# Mutations in an antibody Fv modelled against a DUF3489 protein

The surface covered by the binder was mostly helical, with a short stretch of loop and a small contribution from strands. It belonged to a DUF3489 domain-containing protein from Phenylobacterium sp., and the binder was an antibody Fv. All structures and outcomes here were computed rather than measured, so experiments might show different effects.

Target sequence: MPNTPEAKARARKPRAANPAPAPAIEIPKGKLGQLVTLMARPQGATLTEMMTASGWQAHSVRGVIAGAVKRKLGLEVVSLKTDGARTYRISAPAAS

Starting design: VH: QITLKESGPTLVKPTQTLTLTCTFSGFSLSNDGEAVSWIRQPPGKALEWLASIDDEDVKYYNPSLKSRLTVTKDTSKNQVVLTMTNMDPVDTATYYCARREGGTTDYWGQGTLVTVSS VL: DIQMTQSPSSLSTSVGDRVTITCRASQDVDFFLAWYQQKPGKAPKLLIYDADVLESGVASRFSGSGSGTDFTFTISSLQPEDVATYFCQQTLNDPLTFGQGTKLEIK

Predicted structure:
Amino acid sequence: MPNTPEAKARARKPRAANPAPAPAIEIPKGKLGQLVTLMARPQGATLTEMMTASGWQAHSVRGVIAGAVKRKLGLEVVSLKTDGARTYRISAPAAS
Amino acid sequence: QITLKESGPTLVKPTQTLTLTCTFSGFSLSNDGEAVSWIRQPPGKALEWLASIDDEDVKYYNPSLKSRLTVTKDTSKNQVVLTMTNMDPVDTATYYCARREGGTTDYWGQGTLVTVSS
Amino acid sequence: DIQMTQSPSSLSTSVGDRVTITCRASQDVDFFLAWYQQKPGKAPKLLIYDADVLESGVASRFSGSGSGTDFTFTISSLQPEDVATYFCQQTLNDPLTFGQGTKLEIK
Repeated sequence: MPNTPEAKARARKPRAANPAPAPAIEIPKGKLGQLVTLMARPQGATLTEMMTASGWQAHSVRGVIAGAVKRKLGLEVVSLKTDGARTYRISAPAAS
Repeated sequence: QITLKESGPTLVKPTQTLTLTCTFSGFSLSNDGEAVSWIRQPPGKALEWLASIDDEDVKYYNPSLKSRLTVTKDTSKNQVVLTMTNMDPVDTATYYCARREGGTTDYWGQGTLVTVSS
Repeated sequence: DIQMTQSPSSLSTSVGDRVTITCRASQDVDFFLAWYQQKPGKAPKLLIYDADVLESGVASRFSGSGSGTDFTFTISSLQPEDVATYFCQQTLNDPLTFGQGTKLEIK
């Protein structure tokens, strides 16, 4: 069942076929996964929310975004500062 | 290219205040998530983190030295300044400034040896 | 403070050998562990961050593994230019703390 217009017009199967594009972001285990889940929300996550979820200090959370999330997982993270609070969001990824 | 360079006196007398300047290029403390650290290494000994300052002007100090340390920045000049009071011969070390990303230190200056002696 | 204990303190081995250095944290640091190389008279150089991620431009013979409190650094085939002191650093909490280092020499 392809994702093309033709495929969506045809009815048949199950499961299966592929193409998975990009992500559906594969969620890592543990605290890294919790941060990815938070940043994948439409509204993103504040630094404070991610500190609370992980128990990590601000520098560690920022380091994870720069290292593990952006470089290791290849996810694109944007930030926006509103009312003095910075929100981090996984943009519809470069993979999207 | 990211580079950092330490400058300041190489000889300081006991009780004097040390002031070191880190001048860097290739990144800016106006950019989200950037920080600079000061780290020292006594000859033949382990590295010791002293202080960091980030893009939001948050300052972090090693608690064992906090009463003696002040770190400041001038974002427009790409400079970070460390001040350490009441120097003692045991403070003789190579002093590095370095870029901090999270808790990791990915780019280091060449270091400057500061000798504290009468 | 989180104390970092490296083992061994020194190591002498031959070109082409596999080198293994261990680092133990006094508290759980998850994957927040970096490895550095320092050659005599030079600044440290970051090799590995987040326990197992190779820094850009670093040779693939270097690797890291582990999580929590026990970490391992490996050189798969020692080269002459790898003579240096290697040390770990926990990157989770201030004060940032470093291992005392492992001096690596060639026989």

Residues were numbered sequentially along each chain, not by an antibody numbering scheme. On the target, the site comprised Lys31, His59, Ser60, Arg62, Gly63, Val64, Ala66, Gly67, Arg71 and Lys72 in helices, Trp56 and Gln57 in the loop, and Arg86 and Tyr88 in strands. The starting design served as the first running best.

## 1. Light-chain Phe32→Leu

Against the running best, light-chain Phe32→Leu likely tied on binding. The mutation replaced an aromatic ring in CDR-L1 with a smaller aliphatic group. Neither the starting design nor the mutant could be placed reliably on the target, so there were no contacts to compare, and the mutation was not kept.

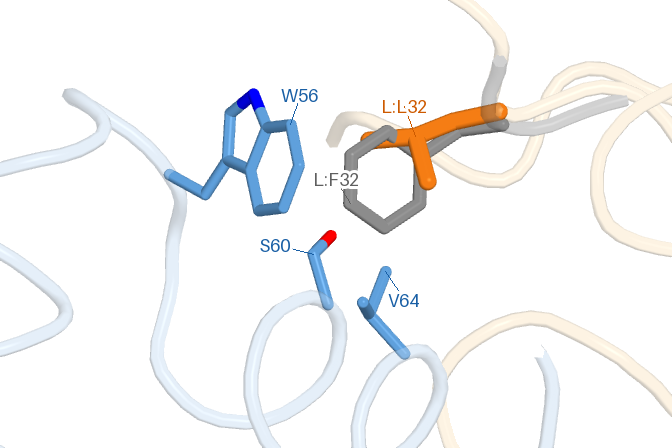
Light-chain Phe32→Leu near target Trp56, Ser60 and Val64, with the old binder laid onto the new pose, the old side chain gray, the new one orange and target residues blue. In every panel, a dashed line is a polar contact in that particular model; a bond that most other predictions lack is treated as absent in the text.

## 2. Heavy-chain Gly102→Ala

Introducing heavy-chain Gly102→Ala gave no appreciable shift in predicted binding. Alanine adds a methyl group and restricts the backbone, but this change in CDR-H3 alone left the binding mode unresolved. The starting design remained the running best.

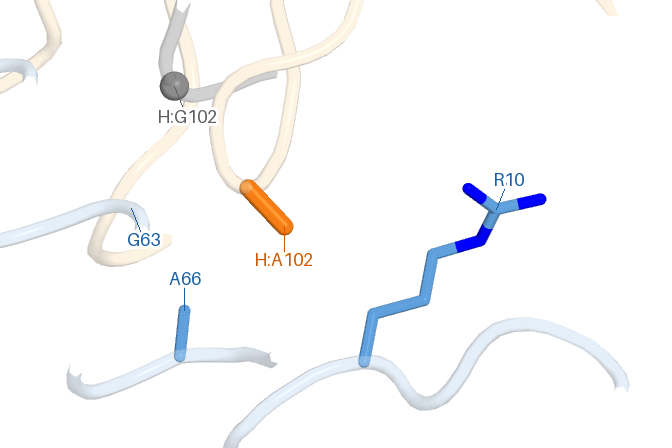
Heavy-chain Gly102→Ala near target Arg10, Gly63 and Ala66, with the old binder laid onto the new pose.

## 3. Heavy-chain Glu56→Trp

The heavy-chain Glu56→Trp mutant's engagement with the target likely remained steady. Exchanging a negative charge in CDR-H2 for a large aromatic ring left the position of the Fv as uncertain as before, and the mutation was set aside.

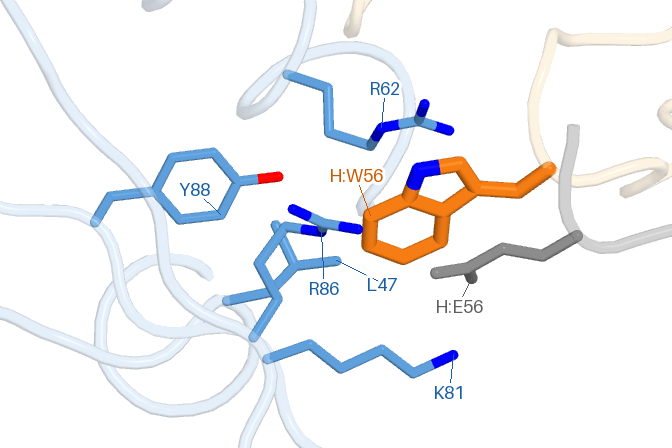
Heavy-chain Glu56→Trp with target Leu47, Arg62, Lys81, Arg86 and Tyr88.

## 4. Heavy-chain Glu56→Asn and Gly102→Ala, light-chain Asp94→Met

Against the running best, heavy-chain Glu56→Asn and Gly102→Ala with light-chain Asp94→Met likely won on binding. A well-defined complex now emerged. Light-chain Met94 in CDR-L3 rested against target His59 and formed a backbone hydrogen bond with target Gln57. Heavy-chain Ala102 lay against target Ala66, while heavy-chain Asn56 only grazed target Arg62.

Methionine plausibly offered the histidine ring a better nonpolar partner than aspartate had. However, the alanine had been insufficient alone and the other mutations were not tested singly, so the gain belonged to the combination. All three were carried forward.

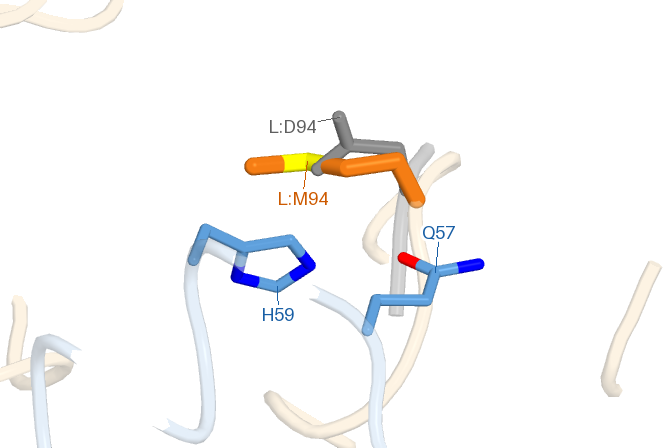
Light-chain Asp94→Met with target Gln57 and His59.

## 5. Heavy-chain Asp32→Asn, light-chain Asp50→Ile and Met94→Pro

Introducing heavy-chain Asp32→Asn with light-chain Asp50→Ile and Met94→Pro brought a steep decline in predicted binding. Heavy-chain Asp32 in CDR-H1 had formed salt bridges with target Arg62 and Lys70, and light-chain Asp50 in CDR-L2 had paired with target Lys72. The mutant lacked both charges and had no dependable placement. Proline, which has no backbone NH, may also have disturbed CDR-L3 beside target Gln57 and His59. These effects could not be separated, and the mutant was discarded.

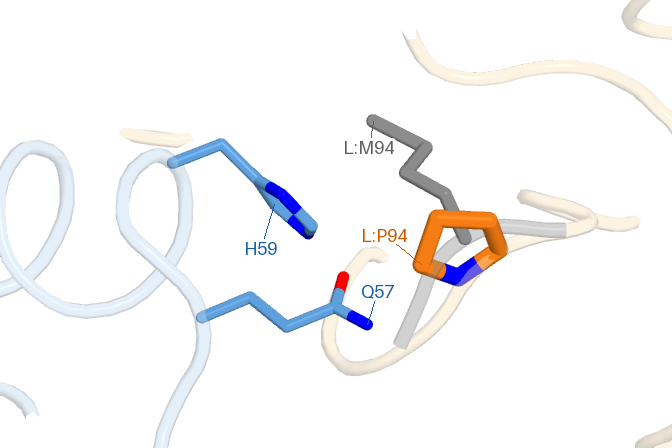
Light-chain Met94→Pro with target Gln57 and His59.

## 6. Light-chain Thr91→Ser

The light-chain Thr91→Ser mutant's engagement likely stayed about the same. Both threonine and serine at this CDR-L3 position made only marginal contact with target His59 and Ser60, suggesting that the deleted methyl group had contributed little. Threonine was retained.

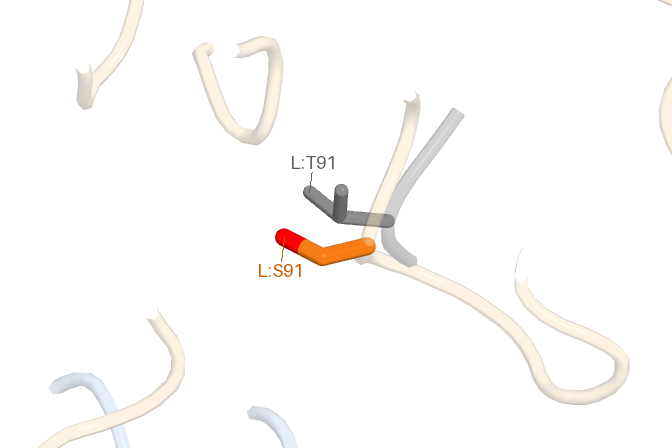
Light-chain Thr91→Ser, with no target residue close enough to be drawn.

## 7. Heavy-chain Asp55→Gly, Glu101→Asp and Gly103→Ala

Against the running best, heavy-chain Asp55→Gly, Glu101→Asp and Gly103→Ala together likely lost on binding. Glycine at heavy-chain position 55 removed a salt bridge to target Arg62. Aspartate at position 101 kept the charge but lost the bridge to target Arg71, perhaps because it was too short. Position 103 skimmed target Gly63 with either residue.

Other salt bridges also disappeared, from heavy-chain Asp32 and Asp54 to target Lys70 and Arg62, respectively, and from light-chain Asp50 to target Lys72. New packing against target Leu32, Arg62 and Arg71 apparently did not compensate, and none of the mutations was kept.

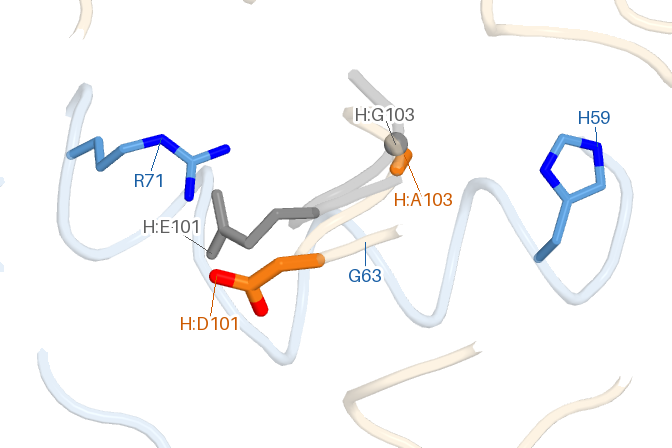
Heavy-chain Glu101→Asp and Gly103→Ala with target His59, Gly63 and Arg71.

## 8. Light-chain Phe32→Gly

Introducing light-chain Phe32→Gly produced a large drop in predicted binding. The phenylalanine ring had covered target Trp56, Ser60 and Val64, and without it the complex was no longer well defined. Glycine probably left this largely hydrophobic patch unfilled and may have loosened CDR-L1. Phenylalanine stayed.

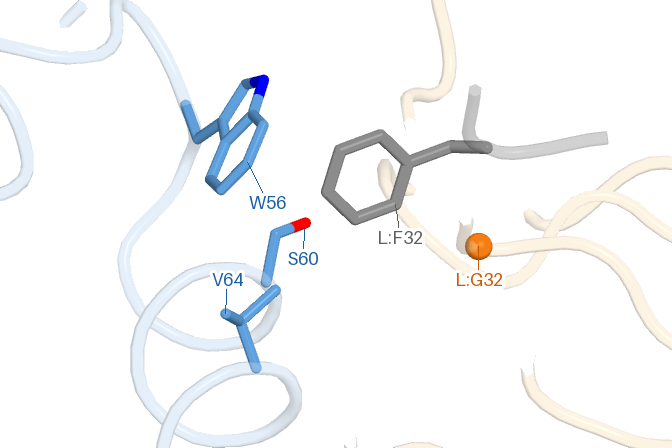
Light-chain Phe32→Gly with target Trp56, Ser60 and Val64.

## 9. Light-chain Asp30→Ile

The light-chain Asp30→Ile mutant's engagement likely faded sharply. The aspartate in CDR-L1 had leaned against target Trp56, whereas the mutant could not be positioned with confidence. That contact did not explain the loss, since isoleucine can also pack against tryptophan. The branched side chain may have fitted poorly, or the negative charge may have helped beside this basic target. The mutation was dropped.

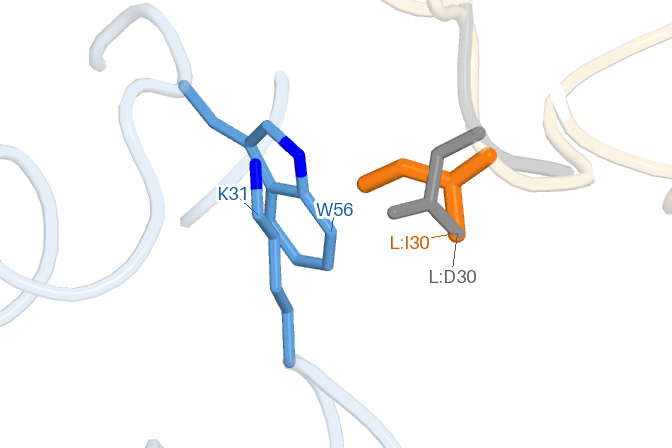
Light-chain Asp30→Ile near target Lys31 and Trp56, with the mutant laid onto the earlier design's pose.

## 10. Light-chain Phe31→Val, Tyr49→Trp and Met94→Ser

Against the running best, light-chain Phe31→Val, Tyr49→Trp and Met94→Ser likely lost heavily on binding. In the light chain, Phe31 had contacted target Trp56 and Met94 had engaged target Gln57 and His59, while the framework residue Tyr49 had no persistent partner. No reliable complex remained. Shrinking two nonpolar interface residues was a plausible cause, although the bulkier tryptophan could also have contributed. The running best was unchanged.

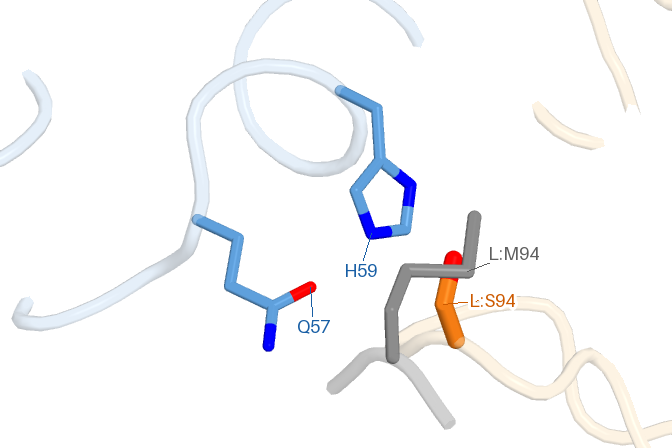
Light-chain Met94→Ser with target Gln57 and His59.

## 11. Heavy-chain Gly33→Ala

Introducing heavy-chain Gly33→Ala yielded a large improvement in predicted binding. Glycine in CDR-H1 had brushed only target Arg62, whereas alanine lightly touched target Gly63 and Ala66 as well. Elsewhere, target Lys72 switched its salt bridge from light-chain Asp50 to Asp52, and heavy-chain Asp32 lost its bridge to target Lys70.

These modest changes did not fully account for the size of the gain. The methyl group may have filled space over the small residues of the target helix, or steadied the binder's loop. This mutant became the running best.

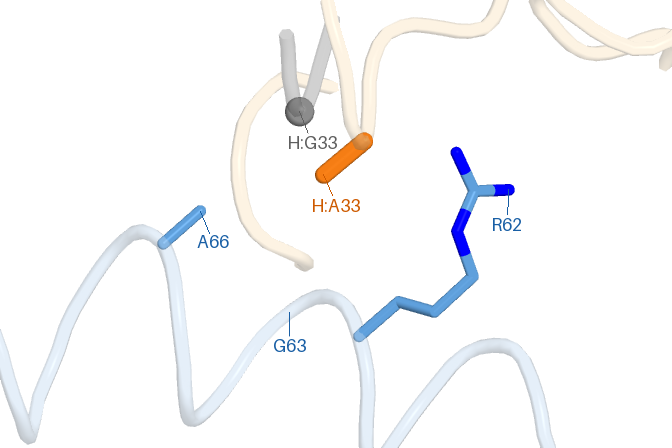
Heavy-chain Gly33→Ala with target Arg62, Gly63 and Ala66.

## 12. Heavy-chain Asp32→Gln and Ala102→His, light-chain Asp30→Tyr

With heavy-chain Asp32→Gln and Ala102→His plus light-chain Asp30→Tyr, engagement likely weakened greatly. The original residues had, respectively, formed a salt bridge with target Arg62, fitted against target Ala66 and contacted target Trp56. The mutant had no clear binding mode. It lacked two negative charges, and histidine may have been too large for the close approach to the helix, but no single cause was isolated. It was not carried forward.

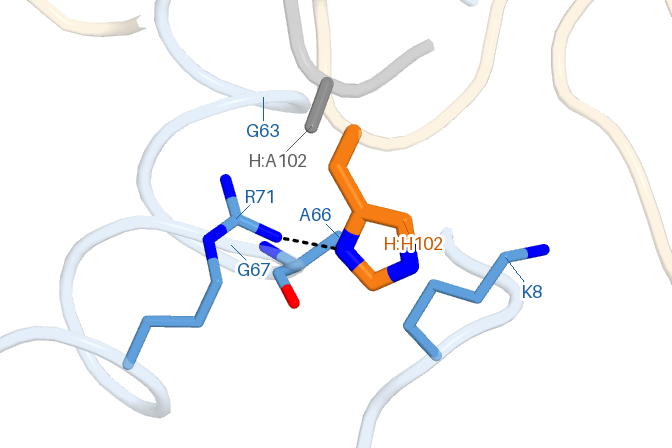
Heavy-chain Ala102→His with target Lys8, Gly63, Ala66, Gly67 and Arg71.

## 13. Light-chain Phe32→Tyr

Against the running best, light-chain Phe32→Tyr likely lost on binding by a wide margin. Tyrosine still met target Trp56 and Val64 but no longer Ser60. Neighbouring light-chain Phe31 came away from target Trp56 and Val64, and light-chain Leu92 lost its backbone hydrogen bond to target His59. The added hydroxyl was probably too polar or too bulky for this patch and disturbed the surrounding packing. The mutation was rejected.

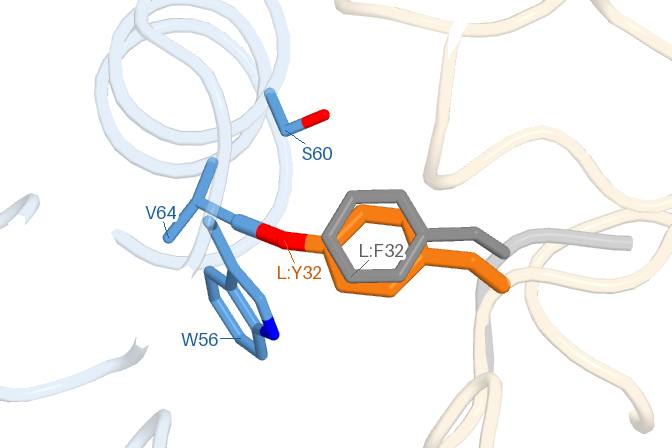
Light-chain Phe32→Tyr with target Trp56, Ser60 and Val64.

## 14. Heavy-chain Ala33→Val, light-chain Phe31→Tyr and Asn93→Asp

Introducing heavy-chain Ala33→Val with light-chain Phe31→Tyr and Asn93→Asp led to a severe decline in predicted binding. The placement of the Fv became uncertain. Valine added bulk where alanine had skirted target Arg62, Gly63 and Ala66. Tyrosine added a hydroxyl to a ring that had nestled among target Leu32, Trp56, Val64 and Ala68, and aspartate put a charge where asparagine had met target Gln57. Any of these could have been responsible, and none was kept.

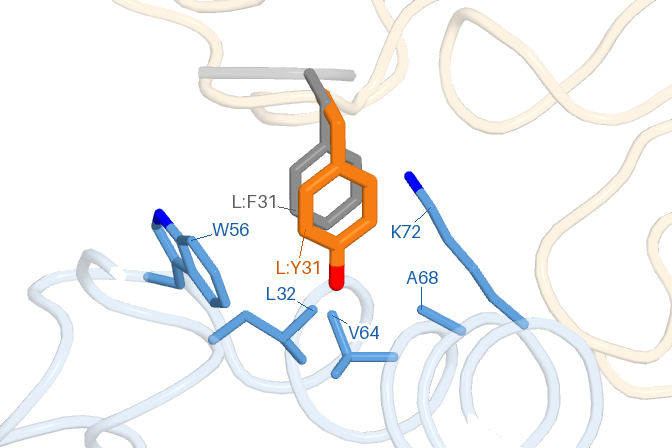
Light-chain Phe31→Tyr with target Leu32, Trp56, Val64, Ala68 and Lys72.

## 15. Heavy-chain Asn56→Glu

The heavy-chain Asn56→Glu mutant's engagement with the target likely intensified. Asparagine had scarcely reached target Arg62, whereas glutamate lay along it and formed salt bridges with both it and target Arg86. Greater length and a negative charge appeared to suit these arginines. The mutation restored the starting residue, suggesting that the asparagine in mutant 4 had been carried along by its companions. Glutamate was adopted into the running best.

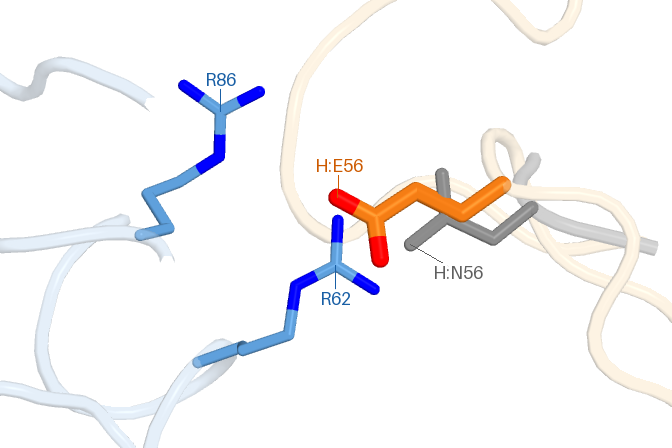
Heavy-chain Asn56→Glu with target Arg62 and Arg86.

## 16. Light-chain Val53→Asp

Against the running best, light-chain Val53→Asp likely tied on binding. A glancing contact between this CDR-L2 position and target Lys72 became a salt bridge. The attraction may have been offset by the cost of removing water from the charged groups, as often happens at the edge of an interface. Valine was retained.

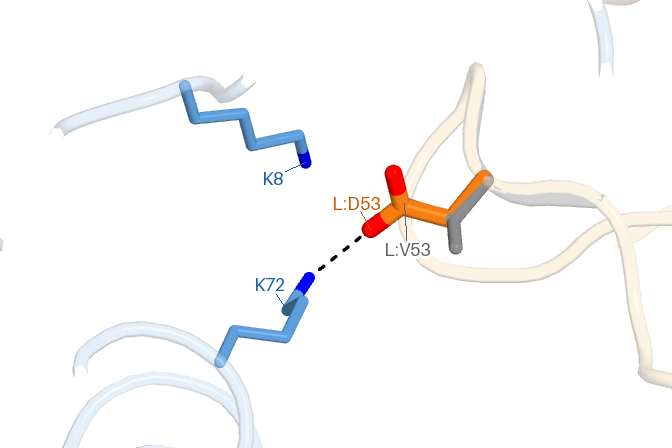
Light-chain Val53→Asp near target Lys8 and Lys72, with the old binder laid onto the new pose.

## 17. Heavy-chain Asp55→Arg

Introducing heavy-chain Asp55→Arg caused a large decline in predicted binding. Aspartate in CDR-H2 had paired with target Arg62, but arginine found no stable partner and the Fv shifted. Target Arg62 also lost its salt bridges to heavy-chain Asp32 and Asp54 and its packing with heavy-chain Glu56, consistent with charge repulsion disrupting the acidic cluster.

Heavy-chain Ala102 gained a backbone hydrogen bond to target Arg71, and light-chain Phe31 gained contact with target Leu32 and Ala68, but these evidently fell short. Aspartate stayed.

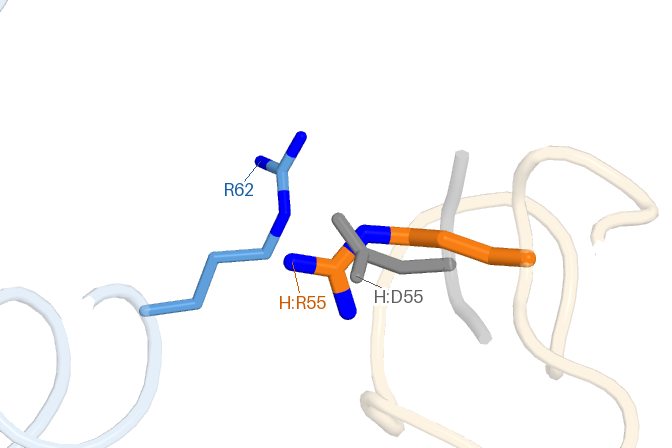
Heavy-chain Asp55→Arg with target Arg62.

## 18. Light-chain Phe32→Leu

With light-chain Phe32→Leu, now made in a defined complex, engagement likely remained steady. Leucine kept contact with target Trp56 and Val64 but not Ser60. Light-chain Phe31 gained contact with target Ala68, while light-chain Leu92 lost its backbone hydrogen bond to target His59.

The tyrosine mutant had lost the same hydrogen bond and serine contact, so its decline more plausibly reflected the hydroxyl and the disturbed packing of light-chain Phe31. Nonpolar bulk seemed to matter more here than aromaticity. Leucine was not adopted.

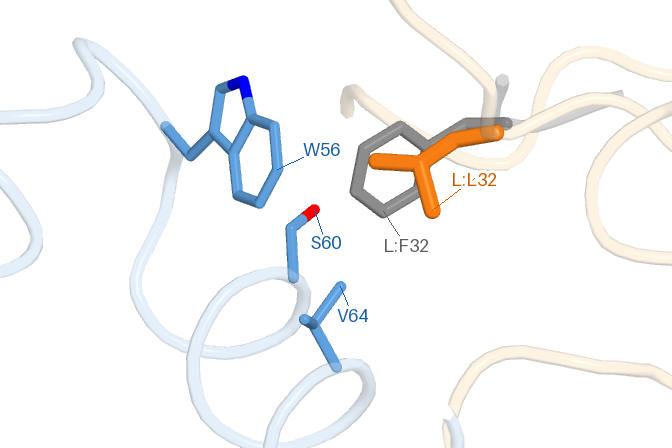
Light-chain Phe32→Leu with target Trp56, Ser60 and Val64.

## The final design and the target's preferences

The best design overall was mutant 15, which was predicted to bind far better than the start and had a confidently modelled interface. Its net mutations were heavy-chain Gly33→Ala and Gly102→Ala and light-chain Asp94→Met.

Final design: VH: QITLKESGPTLVKPTQTLTLTCTFSGFSLSNDAEAVSWIRQPPGKALEWLASIDDEDVKYYNPSLKSRLTVTKDTSKNQVVLTMTNMDPVDTATYYCARREAGTTDYWGQGTLVTVSS VL: DIQMTQSPSSLSTSVGDRVTITCRASQDVDFFLAWYQQKPGKAPKLLIYDADVLESGVASRFSGSGSGTDFTFTISSLQPEDVATYFCQQTLNMPLTFGQGTKLEIK

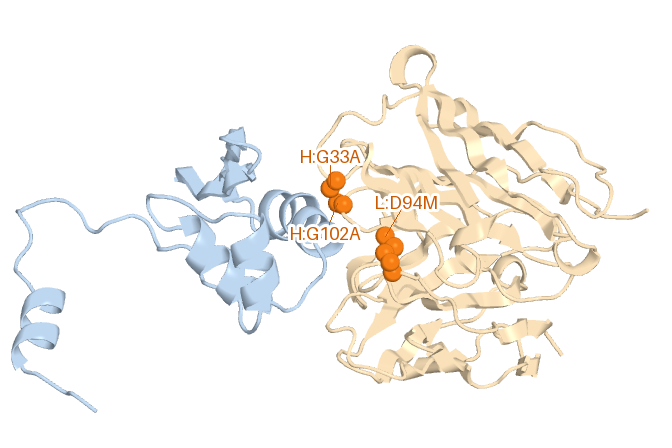
The final complex, with the target pale blue, the binder pale orange and the side chains that differ from the start shown as orange spheres.

In the heavy chain, the predictions favored acidic side chains facing the target's arginines. Heavy-chain Asp32, Asp54, Asp55 and Glu56 surrounded target Arg62, with Glu56 also reaching target Arg86, and heavy-chain Glu101 paired with target Arg71. Alanine was favored at heavy-chain positions 33 and 102, close against the target helix, although only at position 33 was its benefit isolated.

In the light chain, the predictions favored nonpolar packing. Phenylalanine at position 31 and phenylalanine or leucine at 32 covered target Trp56 and Val64, with light-chain Asp30 alongside. Light-chain Leu92, Asn93 and Met94 supplied packing and backbone hydrogen bonds across target Trp56, Gln57, His59 and Ser60, while heavy-chain Tyr60 and Arg100 also engaged that histidine.

The predictions argued against a positive charge at heavy-chain position 55, isoleucine at light-chain position 30, and glycine or tyrosine at light-chain position 32. Less certainly, because the mutations came in groups, they disfavored enlarging the two heavy-chain alanines, shortening heavy-chain Glu101, or replacing light-chain Phe31 or Met94. An added salt bridge to target Lys72 brought no predicted gain, so the priority was to keep the acidic cluster around target Arg62 and the hydrophobic cover over target Trp56 and Val64.